Side-chain recognition between a minibinder and a FeoA-like protein

The starting design was a 78-residue minibinder that lay with one strand paired against a strand of its target, a ferrous iron transporter FeoA-like domain-containing protein from Sutterellaceae. Binding was never measured, and every structure and outcome described here was computed.

Target sequence: MIMKKTMSRIHPLTESDLMTNVTVVRMKLDVSEQEKLSQLGLHQGGTIRVLQRALNEPLLLAIGDARIGVNYETAQKIFVY

Starting binder sequence: EIYYKKRTVELTLKDGRKVSVPAERIFFEGSRKFFFFSKSALAALLKESKDGIVAVIEFDGRKFRFELKGNAYKATEL

In silico complex, binder last:
């Protein structure tokens, strides 16, 4: 039975639960920075998971079969739900 | 399953030079290995090369293609 649920709240990627699929809503980053991330497979509308993080260290993300490390400060500006 | 903490890994750059980079952690998910590099280690690499690095990591008898683009990096087993 499918329950009706409230949409997950939008939050910075650095606050996501580990091993949980989230969808990128927006990135509060310069166009150049967004393009570099997109070249690695990280873009708006994409589904990602946070595999590991530590305060002020890069987050390790899973995007499909790819594994991407993203600086903490950059990840703070990536918003997901 | 198995984690290595604070391990130096060797990158072979496209020009053949070898650079040692400290990885904070190297861990396994099934047959895959994941490298976790600190912000300072990545910043040091960017000072050695301009706007990004493509290199090969050799670790534990396996090879990985490493790409660093500004504030993010990707490592993929070859």

Binder Asn71 and Tyr73 made backbone hydrogen bonds with target Asn71 and Gly69, while binder Lys69 rested on the target helix bearing Lys36, Gln39 and Leu40. Binder Phe27, Phe34 and Phe36 covered a patch around target Pro58 and Leu60. Salt bridges joined binder Glu29, Arg32 and Lys39 to target Arg67, Asp65 and Glu73, respectively. Each round mutated the best design so far, called the template, and was judged against it.

Round 1 changed arginine 32 to asparagine and lysine 69 to asparagine, with a neutral effect on predicted binding. Position 32 exchanged its salt bridge to target Asp65, and a like-charge approach to target Arg67, for a hydrogen bond to that arginine. Binder Asn69 kept the hydrogen bond to target Gln39. Gains and losses may have cancelled, and the template was retained.

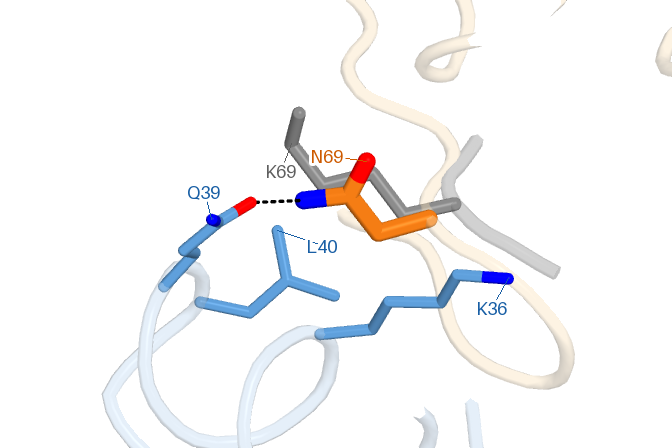
Lysine 69 to asparagine beside target Lys36, Gln39 and Leu40, with the old side chain gray, the new one orange and target residues blue. In every panel, a dashed line is a polar contact in that particular model; the discussion ignores those that don't recur across predictions.

Carrying phenylalanine 35 to tyrosine in round 2, the modelled complex appeared far less stable than the template. Binder Phe35 had made no consistent contact with the target, yet the variant could not be placed reliably. The contacts offered no explanation, though the added hydroxyl may have disturbed the binder's own packing.

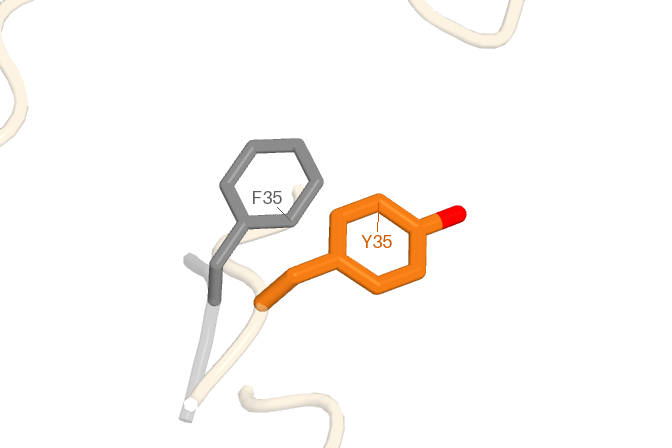
Phenylalanine 35 to tyrosine, with no target residue near enough to draw.

Round 3 combined phenylalanine 34 to histidine with tyrosine 73 to arginine, and the verdict was much poorer predicted binding. Binder Phe34 had lain against target Leu60 and Arg67, and binder Tyr73 against target Gly69. No dependable binding mode remained, perhaps because more polar groups suited these surfaces badly, but the mutations could not be judged separately.

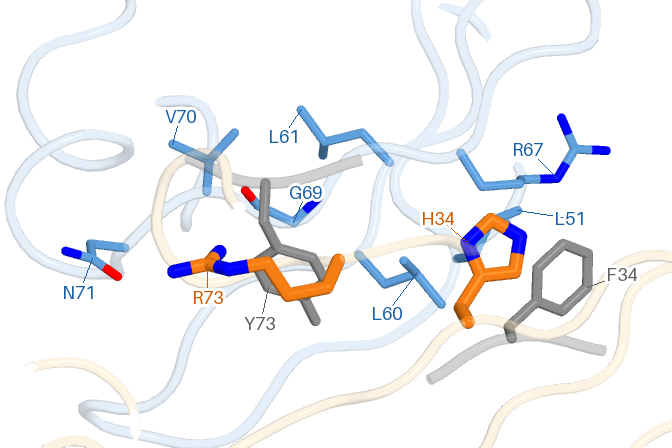
Phenylalanine 34 to histidine and tyrosine 73 to arginine, overlaid on the template's pose near target Leu60, Arg67 and Gly69.

Round 4 examined glycine 70 to lysine, and the result was a large predicted gain over the template. The glycine, in the loop before the pairing strand, had only grazed target Lys36. The lysine made a backbone hydrogen bond to target Asn71, suggesting that a less flexible loop mattered more than the charge. Binder Glu67 also settled against target Leu40, although binder Asn71 lost its hydrogen bond to target Thr74. This variant became the template.

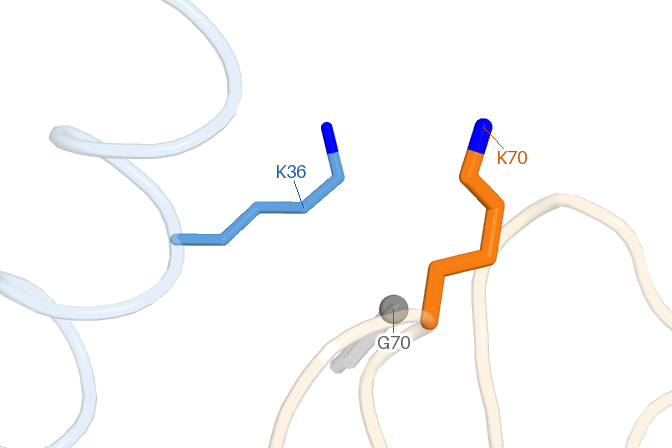
Glycine 70 to lysine beside target Lys36.

In round 5, phenylalanine 34 to asparagine and alanine 75 to valine were computed against the template, with a positive outcome for binding. Binder Asn34 still touched target Leu60 and now hydrogen-bonded to target Arg67. Binder Val75 paired its backbone with that same arginine, which alanine had scarcely reached, consistent with valine's preference for strands. Binder Arg25 also gained packing against target Gln52. Either mutation could have been responsible, and both were carried forward.

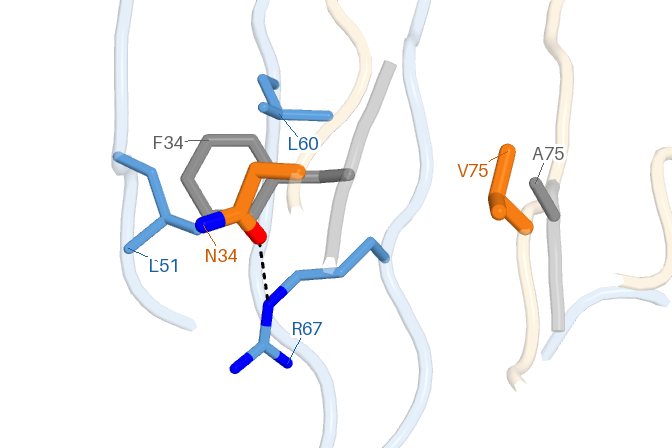
Phenylalanine 34 to asparagine and alanine 75 to valine with target Leu51, Leu60 and Arg67.

Round 6 introduced tyrosine 73 to methionine and valine 75 to glycine, and the predicted effect was strongly unfavorable. The original residues had held the backbones of target Gly69 and Arg67, and the variant found no settled position. Removing a ring while making the strand more flexible plausibly undermined that pairing.

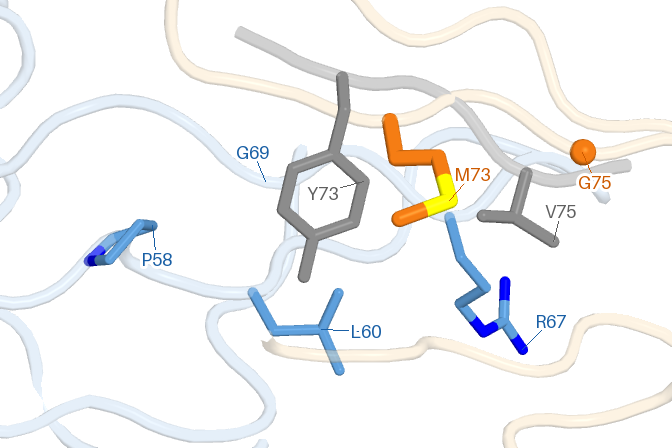
Tyrosine 73 to methionine and valine 75 to glycine, overlaid on the template's pose near target Pro58, Leu60, Arg67 and Gly69.

With asparagine 34 to glutamate and phenylalanine 36 to glutamate in round 7, the modelled complex appeared far less stable. Binder Asn34 had engaged target Leu60 and Arg67, and binder Phe36 target Gln52 and Pro58. The variant's placement was uncertain, possibly because burying carboxylates against leucine and proline cost more than the nearby arginine could repay.

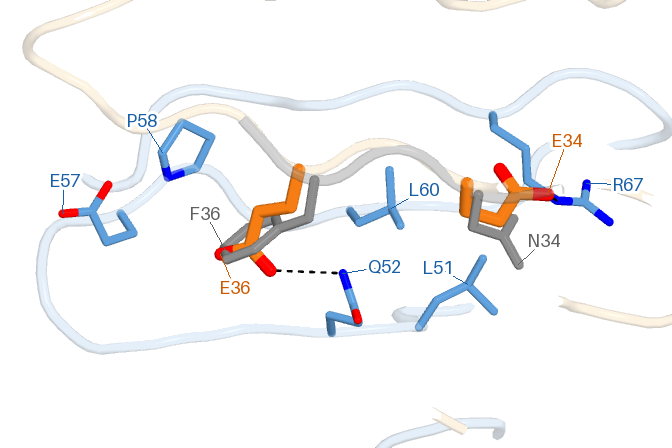
Asparagine 34 to glutamate and phenylalanine 36 to glutamate among target Gln52, Glu57, Pro58, Leu60 and Arg67.

Round 8, phenylalanine 37 to methionine, came down to poorer predicted binding. Either side chain at this loop position only brushed target Pro58, and binder Phe36 gained contact with target Glu57. These contacts did not account for the decline.

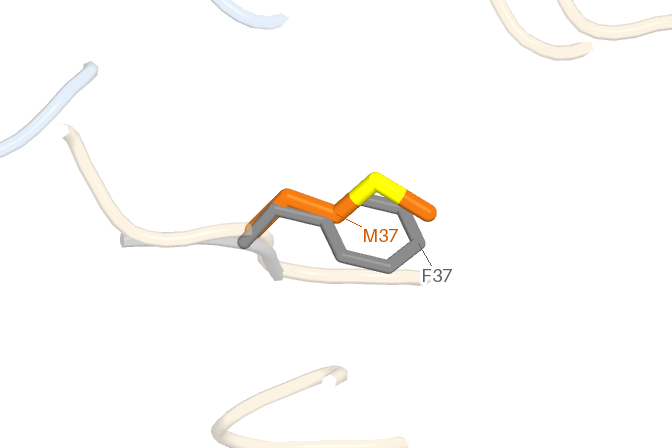
Phenylalanine 37 to methionine, with no target residue within drawing range.

Round 9 tested arginine 25 to leucine with valine 75 to aspartate, and the prediction was a large loss relative to the template. No reliable arrangement emerged. Leucine could not supply the side-chain hydrogen bonding that arginine offered target Gln52, and aspartate, a poor strand former, may have weakened the backbone pairing with target Arg67.

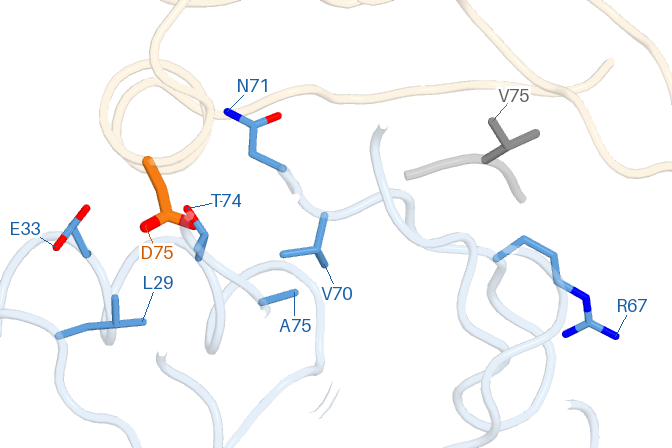
Valine 75 to aspartate, overlaid on the template's pose with target residues including Arg67, Val70 and Asn71.

For phenylalanine 27 to isoleucine and arginine 32 to lysine in round 10, the computed comparison was positive for binding. Position 27 gave up its packing against target Leu60 and only skimmed target Gln52. Binder Lys32 stayed against target Arg67 without the close approach of like charges seen with arginine, and formed a salt bridge to target Asp65. Better charge pairing was a plausible cause, though it was not isolated. Both mutations entered the template.

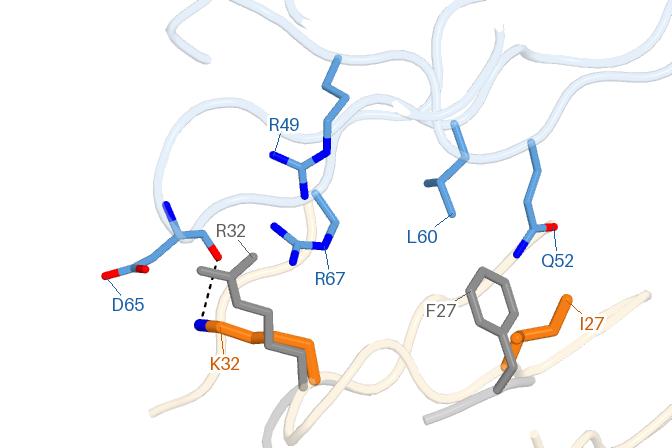
Phenylalanine 27 to isoleucine and arginine 32 to lysine near target Gln52, Leu60, Asp65 and Arg67.

Round 11 changed glutamate 29 to aspartate and phenylalanine 36 to valine, with an unfavorable predicted effect. The shorter acid kept the salt bridge to target Arg67 but no longer bridged to target Arg49 or lay against target Met19 and Leu51. Position 36 made only glancing contacts before and after, so lost reach at position 29 was the more visible, if unproven, explanation.

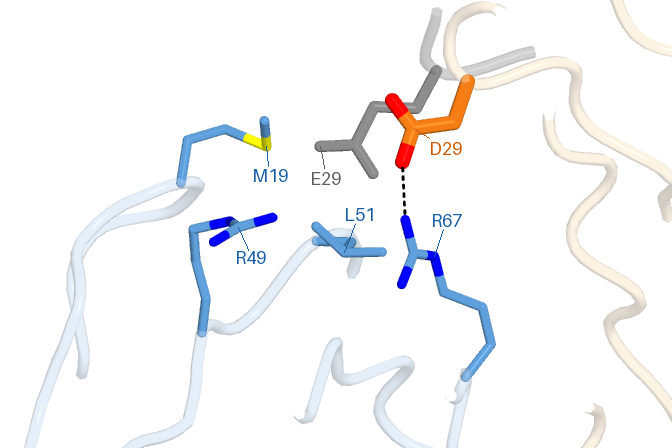
Glutamate 29 to aspartate with target Met19, Arg49, Leu51 and Arg67.

Bearing serine 38 to methionine in round 12, the modelled complex looked much less stable than the template. The small loop serine had sat at the fringe of target Glu57 and Pro58. Methionine pressed against that glutamate, while binder Glu29 and Lys32 lost packing against target Leu51 and Asp65. The extra bulk may have nudged the binder's sheet out of place.

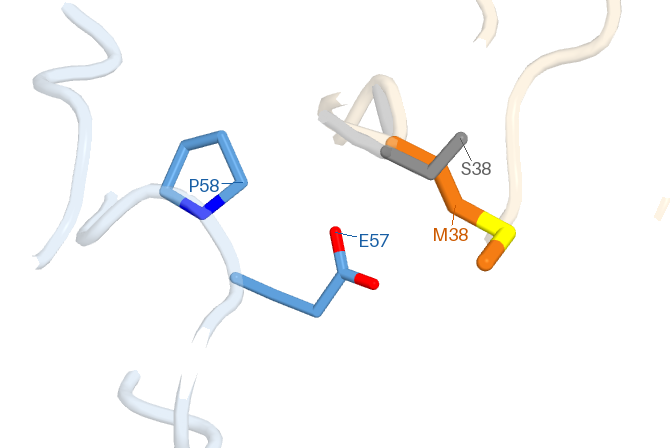
Serine 38 to methionine beside target Glu57 and Pro58.

Round 13, threonine 76 to leucine, left predicted binding essentially unaffected. Leucine kept the contact with target Ala66 and extended it to target Asp65, but binder Glu29 lost its salt bridges to target Arg49 and Arg67. The changes may have offset each other, and the mutation was not kept.

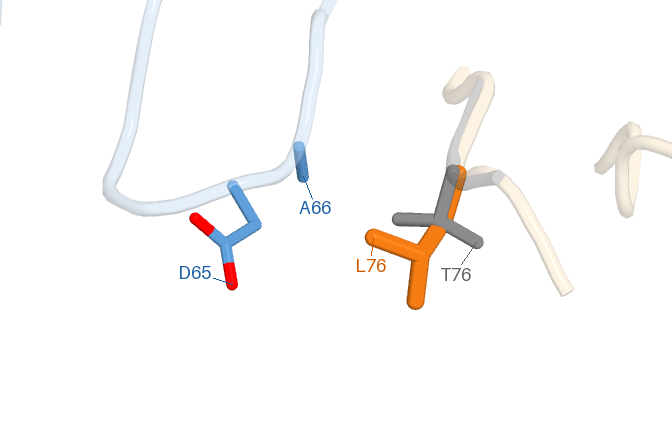
Threonine 76 to leucine beside target Asp65 and Ala66.

Round 14 examined valine 75 to glutamate, and the result was a large predicted loss. Valine had paired with the backbone of target Arg67, whereas the variant had no well-defined position. An opposite charge near that arginine was apparently no substitute for a compact nonpolar residue.

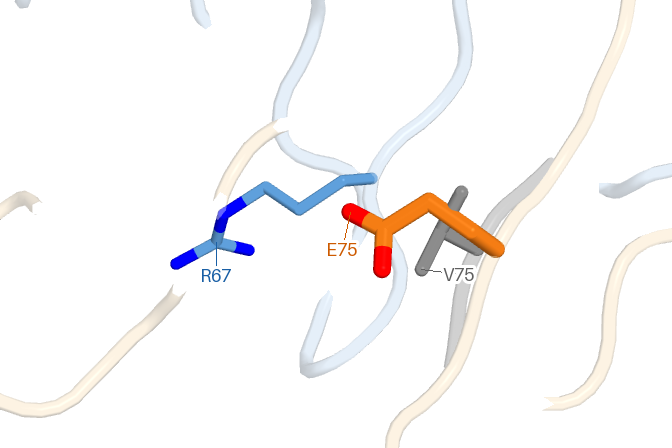
Valine 75 to glutamate beside target Arg67.

In round 15, tyrosine 73 to isoleucine was computed against the template and came out strongly negative for binding. The backbone hydrogen bond to target Gly69 survived, but packing on that residue vanished and the binder shifted. Binder Leu42 moved onto target Pro58 and Gly69, and binder Glu29 lost its salt bridges. Glycine leaves a flat stretch of backbone exposed, which a ring probably covered better than a branched side chain could.

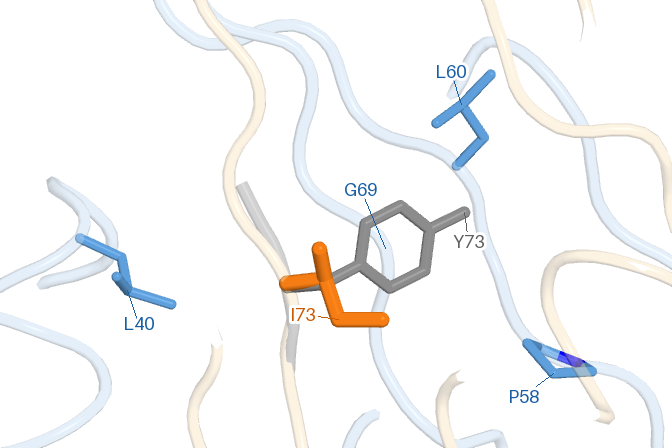
Tyrosine 73 to isoleucine among target Leu40, Pro58, Leu60 and Gly69.

Round 16 introduced lysine 32 to glutamate and leucine 42 to glycine, and the predicted effect was highly unfavorable, leaving no trustworthy placement. The charge reversal would be expected to repel target Asp65, the lysine's former partner. Binder Leu42 had hardly met target Pro58 and Asn71, but glycine there may have destabilized the binder's helix.

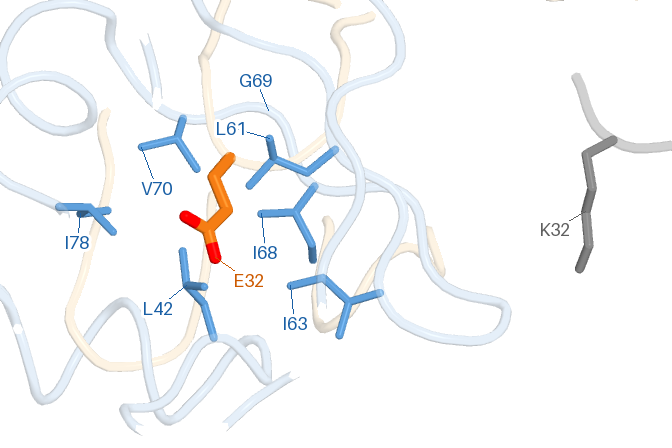
Lysine 32 to glutamate, overlaid on the template's pose with target residues including Ile68, Gly69 and Val70.

Carrying phenylalanine 37 to methionine in round 17, now on the updated template, the modelled complex appeared far less stable. Contact with target Pro58 again stayed marginal. Binder Lys32 lost packing against target Asp65 and came near the positive charge of target Arg67, hinting that the phenylalanine supported the interface indirectly.

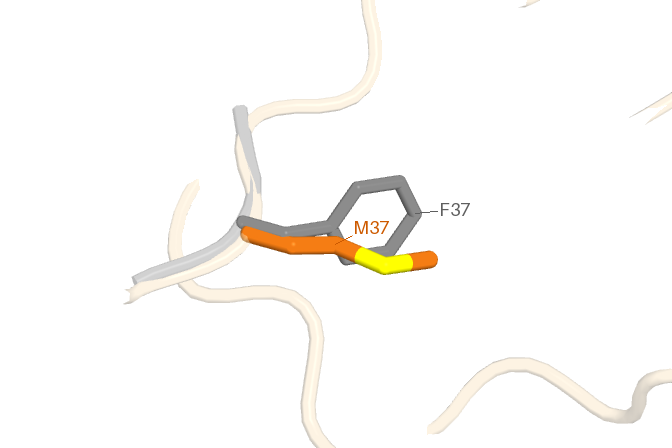
Phenylalanine 37 to methionine, with no target residue close enough to appear.

Round 18 paired alanine 72 to serine with tyrosine 73 to glutamate, and the verdict was much poorer predicted binding. The original residues had covered target Val70 and Gly69, and the variant could not be positioned with confidence. A hydroxyl and a carboxylate were probably costly to strip of water along this stretch.

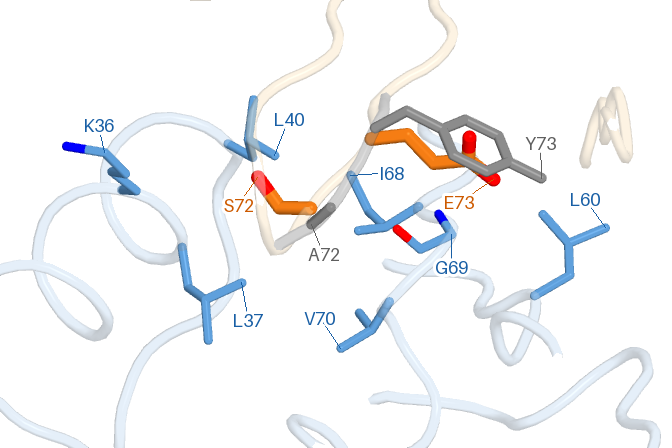
Alanine 72 to serine and tyrosine 73 to glutamate, overlaid on the template's pose near target Ile68, Gly69 and Val70.

Round 19 tested isoleucine 27 to alanine with lysine 70 to tyrosine, and the result was a predicted loss relative to the template. Position 27 gave up its faint contact with target Gln52. Binder Tyr70 leaned on target Lys36 but lacked the backbone hydrogen bond to target Asn71, and binder Lys69 lost its own contact with target Lys36. The new packing seemingly did not repay these losses.

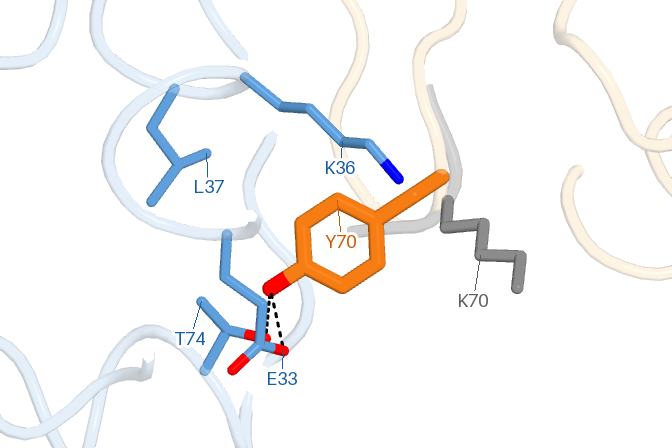
Lysine 70 to tyrosine with target Glu33, Lys36, Leu37 and Thr74.

The best design overall was the template from round 10, predicted to bind far better than the start. It differed from the starting binder in carrying Ile27, Lys32, Asn34, Lys70 and Val75.

Final binder sequence: EIYYKKRTVELTLKDGRKVSVPAERIIFEGSKKNFFFSKSALAALLKESKDGIVAVIEFDGRKFRFELKKNAYKVTEL

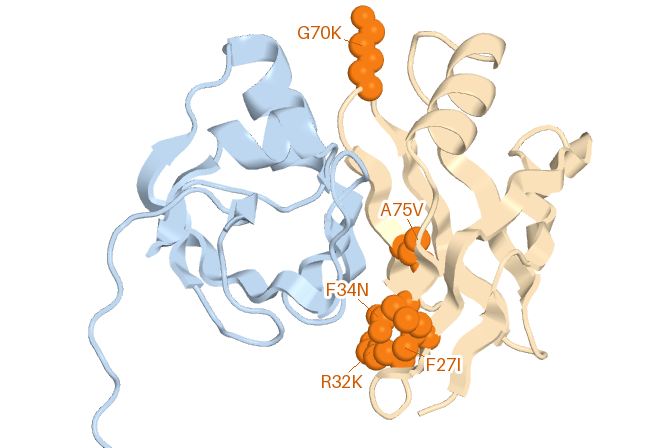
The whole final complex, with the target pale blue, the binder pale orange and the side chains that differ from the start as orange spheres.

The predictions favored a binder whose backbone paired with the target from Arg67 to Asn71, through binder Lys70, Asn71, Tyr73 and Val75. Along this segment they preferred lysine to glycine at position 70, tyrosine at 73 over target Gly69, and a compact nonpolar residue at 75. Binder Ala72 covered target Val70, while binder Glu67, Lys69 and Lys74 lay against Leu40 of the target helix.

On the neighboring strands, the favored binder had a glutamate at 29 long enough to reach target Arg49 and Arg67, a lysine at 32 facing target Asp65, and hydrogen-bonding side chains at 25 and 34 for target Gln52 and Arg67. These positions were only tested in paired mutations, so their individual roles remained inferences. The predictions argued against acids on the pairing strand at 73 or 75, acids over target Pro58 and Leu60, loss of the ring at 73, and added bulk at 38. They also favored keeping binder Phe35 and Phe37, which scarcely met the target yet tolerated even conservative replacement poorly.